# Reading a nanobody interface, mutation by mutation

The target is an Opitutaceae protein of the polyketide cyclase / dehydrase and lipid transport family, possibly a single domain of it: MQTRLLTLTLAAPRATAFNFLADIENLPAWTGGLCEWVELHREGWWAYTALGELAVETKVDDIAGVIDLSLRHVSGWSLVIPLRVRSDGEGGALVHAACRQTAGLTDEHYERLFEALLTGLRELPAQLHPELAVA

The starting binder is a 119-residue nanobody: QVQLVESGGGLVQAGGSLRLSCGASGTSFKLFEMGWYRQASGKQRELVASITSGGFANYADSVKGRFTISRDNAKNTVYLQMNSLKPEDTAVYYCKAIFLAGRRRSEYWGQGTQVTVSS

Modelled complex:
């Protein structure tokens, strides 16, 4: 079982970065093409992804800068992606993500997920501040 | 508008093998997520295996290592290879197709094929 860590710095303020990442409707924008779209059903949020249809939950604490994203497939596997968002002290934000392989998630599933998240998080500065994006 | 026809079910002794096939009619098979569900008498229908349009497979814990789902987009067919069959695998097996394009979700079901595993 593996855990891989990603750290990203942003020019965007902490609150901007936190609110963007905490909003389930933004999953397609920052998960590197993994998630095509999301939909709210009576039982909660669902994500339609290259890995299948996943039930989505978030647990957030704005003060602590915590976003714990949970994705669950009906076959039984699940995925938890802890995100932490902090001020960088200079008006920007620091984002930490842990990509944790849980029991029941195959190495192939995990590699596909990690590559998508890595790609999507690297594009995050352009998503938040398009006019500040580096060419 | 999609029709699914299962075949390959039957009676088999425990420890034996069967291969189920599901032929799909209609357009755009390669865009569908395909799956197999089963329903034993008196029980709820449950997922057995699914395979996304890109070939990513998911399996129920009860069948991992024994069953394999695969697809042949040229033949518009999805397969379930079932090995090391047990009496508890006895059920009607249904083919399912899910279309997920343009923020639309449609699902289609086959009529089912009986699999009976004797002791």
């Amino acid at each position: 079982m593996q855990t891989r860590l990603l750290t990203l710095t942003l020019a965007a303020p902490r609150a901007t970065a936190f609110n963007f990442l905490a909003d389930i409707e933004n999953l397609p924008a920052w998960t590197g093409g993994l998630c095509e779209w999301v939909e709210l059903h009576r039982e909660g949020w669902w994500a339609y992804t290259a890995l299948g249809e996943l039930a989505v939950e978030t647990k957030v604490d704005d003060i602590a800068g915590v976003i714990d994203l949970s994705l669950r497939h009906v076959s039984g596997w699940s995925l938890v992606i802890p995100l932490r968002v902090r001020s960088d002290g200079e008006g920007g934000a620091l984002v930490h993500a842990a990509c944790r392989q849980t029991a029941g998630l195959t190495d192939e599933h995990y590699e596909r997920l990690f590559e998508a998240l890595l790609t999507g998080l690297r594009e995050l500065p352009a998503q938040l501040h398009p006019e500040l994006a580096v060419a | 508008q999609v029709q699914l026809v299962e075949s390959g079910g039957g009676l088999v002794q425990a420890g034996g093998s069967l291969r189920l096939s599901c032929g799909a009619s209609g357009t755009s098979f390669k865009l569908f997520e395909m799956g197999w569900y089963r329903q034993a008498s008196g029980k709820q229908r449950e997922l057995v295996a699914s395979i996304t349009s890109g070939g990513f497979a998911n399996y129920a814990d009860s069948v991992k290592g024994r069953f394999t789902i695969s697809r042949d987009n040229a033949k518009n067919t999805v397969y379930l290879q079932m090995n090391s069959l047990k009496p508890e695998d006895t059920a009607v097996y249904y083919c399912k197709a899910i279309f997920l394009a343009g923020r639309r979700r449609s699902e289609y079901w086959g009529q089912g094929t009986q699999v009976t595993v004797s002791s």

The site spans target strands, loops and a helix. The binder's CDR3 loop lies against the target's W37, Y48 and E53, while CDR2 meets its L51, H73, W77 and H109. Binder framework residue L47 rests on target V74 and S75. Numbering runs sequentially along each chain, with no antibody scheme.

All structures and outcomes here are computed, and none has been tested experimentally. Each candidate mutates the reference, the best binder so far, and is compared with it.

## 1. Position 105

Does R to A at position 105 leave binding unchanged?

Result: No, predicted binding goes down sharply. In CDR3, R105 lies against target Y48 and forms a salt bridge with target E53. With alanine, the binder has no reliable pose. A methyl group probably reaches too little of this surface, though the loss of packing and the loss of charge cannot be separated here.

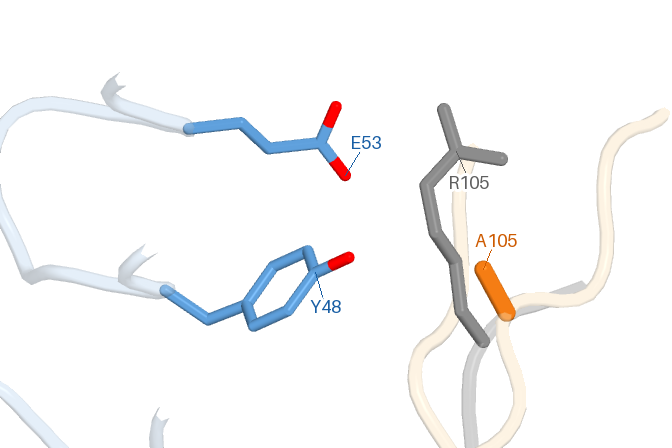
R to A at position 105 on the reference pose, with the old side chain gray, the new one orange, and target Y48 and E53 blue. The close-ups each come from a single predicted structure, whose polar contacts are dashed; the text follows the consensus of the predictions, so the two can differ.

## 2. Positions 59 and 104

Do Y to H at position 59 and R to Y at position 104 weaken binding?

Result: Yes, the pair is predicted to weaken it greatly. Y59 in CDR2 only grazes target S75, and R104 in CDR3 only grazes target W37, yet the candidate finds no convincing pose. Such faint contacts do not explain the loss, and neither mutation can be singled out.

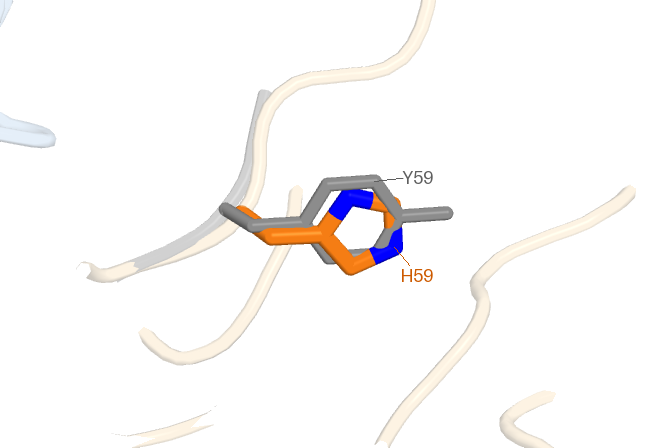
Y to H at position 59 on the reference pose, with no target residue close enough to draw.

## 3. Position 50

True or false: S to R at position 50 would cost the binder some of its binding.

Result: True, much of the predicted binding is lost. The small CDR2 serine just brushes target H73, and with arginine the pose becomes uncertain. A long, charged side chain may simply not fit there.

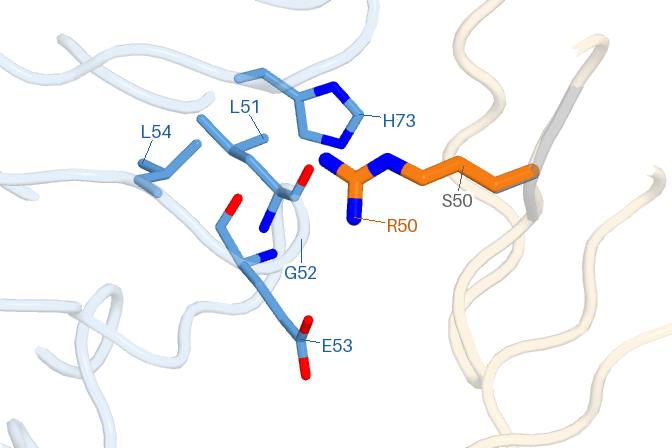
S to R at position 50 on the reference pose, near target L51, G52, E53, L54 and H73.

## 4. Position 98

Rate I to A at position 98: helps, hurts, or neutral?

Result: It hurts badly in the prediction. I98 in CDR3 makes only light contact with target E53, but the alanine variant has no dependable pose. The contact alone hardly accounts for that, so the side chain's bulk may also support the loop. The starting binder is still the reference.

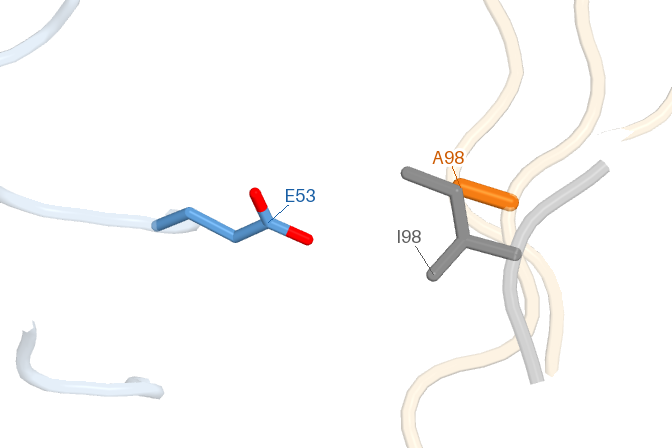
I to A at position 98, beside target E53.

## 5. Position 58

Is binding diminished in the variant with N to F at position 58?

Result: No, predicted binding is enhanced. N58 in CDR2 hydrogen bonds to target H73, W77 and the backbone of L51. Phenylalanine gives up those bonds and packs against all three residues, which suggests that this largely aromatic, nonpolar patch suits a ring.

Nearby, binder F56 gains contact with target G104 and L105, and the backbone of binder G102 bonds to target E36. This candidate becomes the reference.

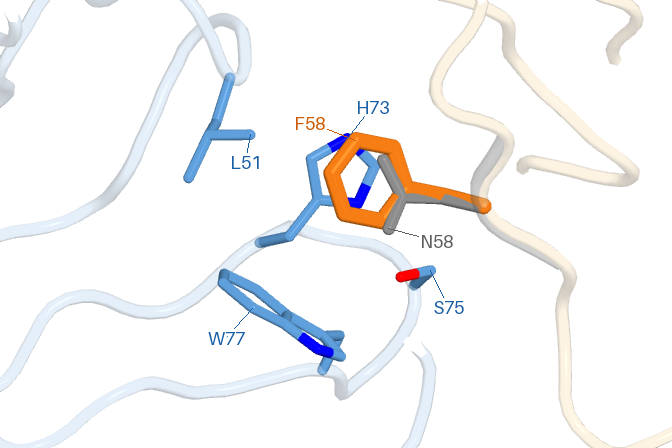
N to F at position 58 on the candidate's pose, among target L51, H73, S75 and W77.

## 6. Positions 54 and 55

Do G to D at position 54 and G to D at position 55 leave binding unchanged?

Result: No, predicted binding goes up. Of these CDR2 glycines, G54 skims target H109 and G55 has no steady partner. Afterwards, D54 lightly touches target A50 and R112, and D55 brushes H109. Negative charge near R112 may help, but neither aspartate is tested alone.

CDR1 also engages: K30 forms a salt bridge with target E36, and F32 settles against target Y48 and G52. The G102 bond and F56's contact with target G104 disappear. Both aspartates carry forward.

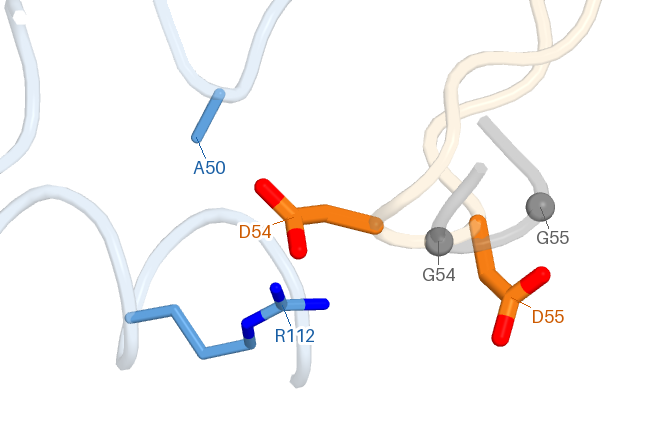
G to D at positions 54 and 55, with target A50 and R112.

## 7. Position 32

Does F to L at position 32 weaken binding?

Result: No, it is predicted to strengthen it. Leucine at this CDR1 position touches the same target residues as phenylalanine: Y48, G52 and E53. Meanwhile, binder F56 regains target G104 and binder F58 loses target L51. These contacts offer no clear explanation, though a smaller hydrophobic side chain may sit more comfortably. L32 joins the reference.

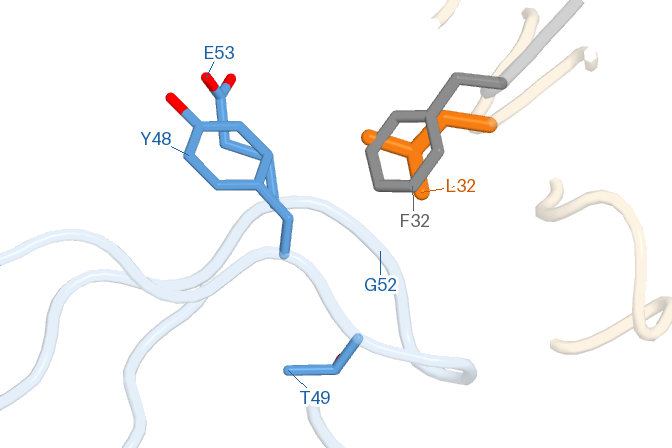
F to L at position 32, beside target Y48, T49, G52 and E53.

## 8. Position 58

True or false: F to S at position 58 would cost the binder some of its binding.

Result: True, predicted binding falls. The ring's packing against target H73, S75 and W77 gives way to a hydrogen bond with W77. Binder D54 also loses a backbone hydrogen bond to target H109. In this background, the new bond apparently does not repay those losses, and F58 stays.

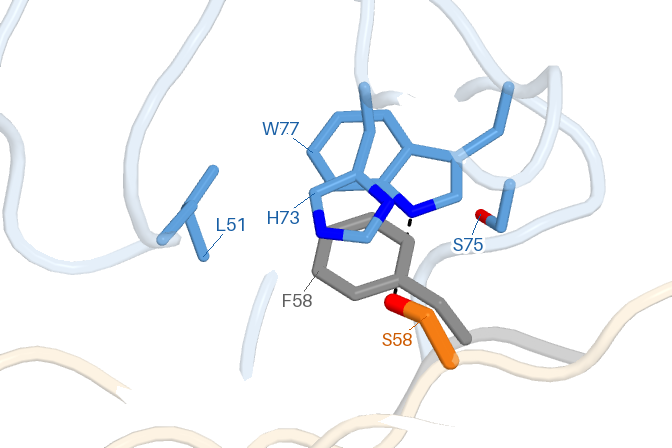
F to S at position 58, with target L51, H73, S75 and W77.

## 9. Position 102

Rate G to L at position 102: helps, hurts, or neutral?

Result: It hurts, with a large predicted loss. G102 in CDR3 makes only glancing contact with target W37, and the leucine variant cannot be placed with confidence. Glycine permits backbone angles that other residues disfavor, so the loop's shape may depend on it.

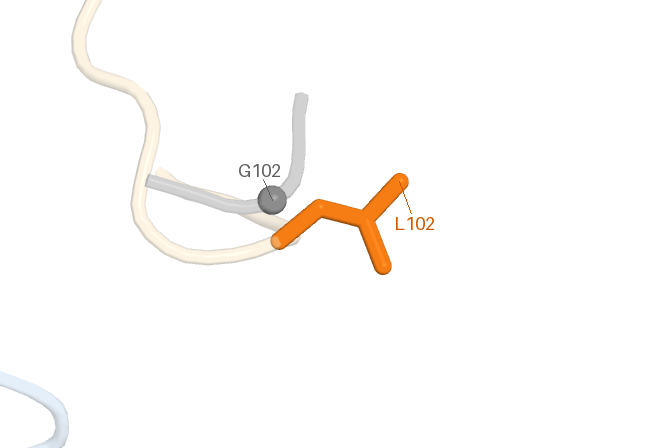
G to L at position 102, with no target residue within drawing range.

## 10. Position 58

Is binding diminished in the variant with F to G at position 58?

Result: Yes, predicted binding is greatly diminished. Where the ring covers target H73, S75 and W77, glycine only grazes S75, and binder F56 slips off target G104. Glycine offers neither packing nor a side-chain hydrogen bond, which may be why it fares worse than serine.

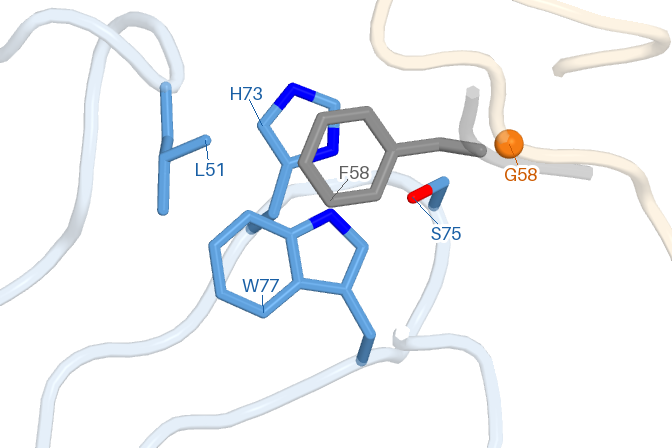
F to G at position 58, facing target L51, H73, S75 and W77.

## 11. Positions 32 and 52

Do L to M at position 32 and T to I at position 52 leave binding unchanged?

Result: No, predicted binding drops steeply. In the reference, L32 lies on target Y48, G52 and E53, and T52 in CDR2 lies on target L51. The double mutant has no trustworthy pose. Methionine is more flexible than leucine and isoleucine lacks threonine's hydroxyl, so either change, or both, could be responsible.

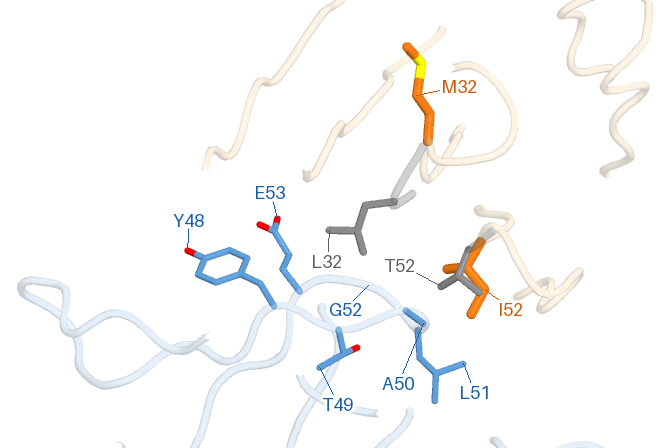
L to M at position 32 and T to I at position 52, along target residues Y48 through E53.

## 12. Positions 32, 104 and 105

Do L to I at position 32, R to G at position 104 and R to P at position 105 weaken binding?

Result: No, together they are predicted to strengthen it. I32 keeps target Y48 and G52 but lets go of E53. G104 brushes target W37, whereas R104 has no steady contact. P105 gives up the salt bridge to target E53 and packs against target W37, E39 and Y48.

Elsewhere, binder K30, E33 and F58 add packing on target E36, G52 and L51 respectively, while binder R103 leaves W37. The salt bridge at 105 is evidently dispensable here, perhaps because proline supplies packing that alanine cannot. Credit belongs to the three mutations jointly, and all enter the reference.

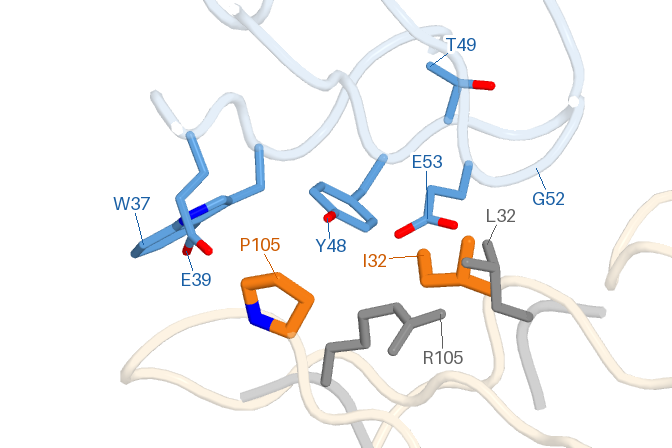
L to I at position 32 and R to P at position 105, with target W37, E39, Y48, T49, G52 and E53.

## 13. Position 59

True or false: Y to S at position 59 would cost the binder some of its binding.

Result: False, predicted binding is retained. Tyrosine and serine both just skim target S75, so the ring seems to contribute little. This casts some suspicion on Y104 in candidate 2, although the background and the replacement at 59 both differ. The reference keeps Y59.

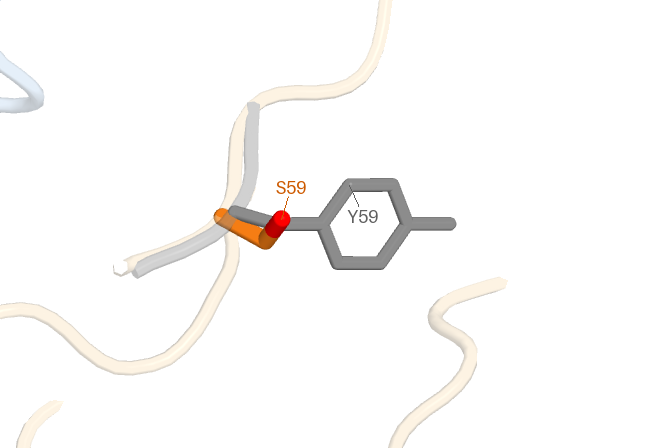
Y to S at position 59, with no target residue near enough to show.

## 14. Position 58

Rate F to S at position 58, in the current reference: helps, hurts, or neutral?

Result: It is roughly neutral in the prediction. Serine again bonds to target W77, replacing packing on target L51, H73, S75 and W77. Binder E33 loses packing on H73, and binder F56 loses target G104.

This time, binder S50 gains a hydrogen bond to H73, which may compensate. The same mutation is costly in candidate 8, so its effect appears to depend on the rest of the interface. F58 remains.

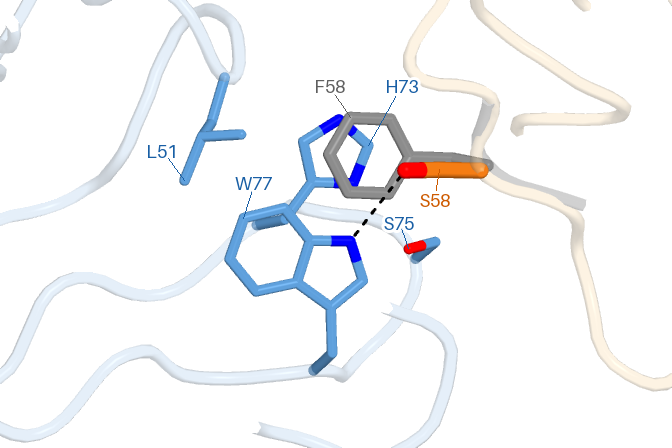
F to S at position 58, next to target L51, H73, S75 and W77.

## 15. Positions 54, 56 and 98

Is binding diminished in the variant with D to M at position 54, F to L at position 56 and I to H at position 98?

Result: No, predicted binding is about the same. M54 loses aspartate's salt bridge and backbone bond to target R112, but packs against target A50, L51, H109 and R112. L56 keeps target L51, L105 and H109 while losing W77 and G104. H98 preserves packing on target Y48 and E53 and adds a hydrogen bond to E53.

Binder E107 no longer sits close to the like-charged E53, but binder E33 now does. Gains and losses may cancel, and the reference is unchanged.

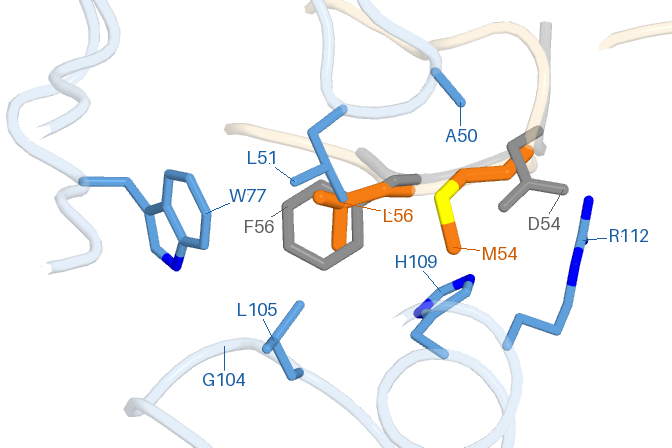
D to M at position 54 and F to L at position 56, with target A50, L51, W77, G104, L105, H109 and R112.

## What this target wants

The best design is candidate 12: QVQLVESGGGLVQAGGSLRLSCGASGTSFKLIEMGWYRQASGKQRELVASITSDDFAFYADSVKGRFTISRDNAKNTVYLQMNSLKPEDTAVYYCKAIFLAGRGPSEYWGQGTQVTVSS

It carries I32, D54, D55, F58, G104 and P105. Its interface is modelled with confidence, and its predicted binding is far better than the starting binder's.

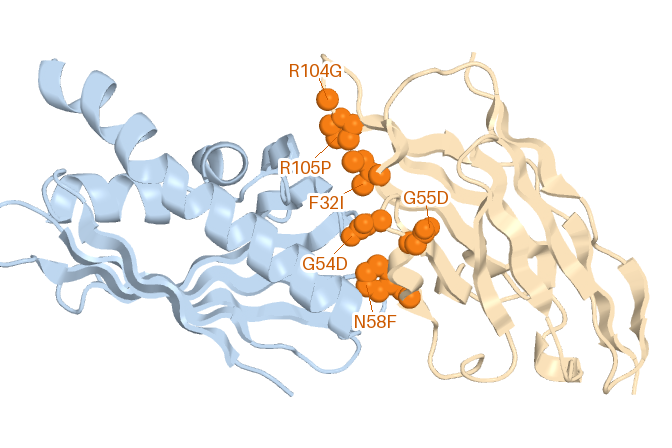
The final complex, with the target pale blue, the binder pale orange and the side chains that differ from the start as orange spheres.

The predictions favor hydrophobic packing around the target's loop at L51 and G52. Binder F56 and F58 cover L51 and W77, while a branched aliphatic side chain at 32 meets Y48 and G52. Phenylalanine is the most dependable choice tried at 58, with serine matching it in only one background. In CDR3, the models favor bulk at 98 and a side chain at 105 that reaches target Y48.

Polar contacts complete the modelled interface. Binder K30 pairs with target E36 and binder D54 with target R112, although the latter pairing can be lost in a combination that adds packing. Binder E33 hydrogen bonds to target H73, and binder T52 to the backbone of target A50.

The predictions argue against alanine at 98 or 105, glycine at 58, arginine at 50 and leucine at 102, as well as the pairs H59 with Y104 and M32 with I52. Several of these positions hardly touch the target, so faint contact is no guarantee that a residue is free to change.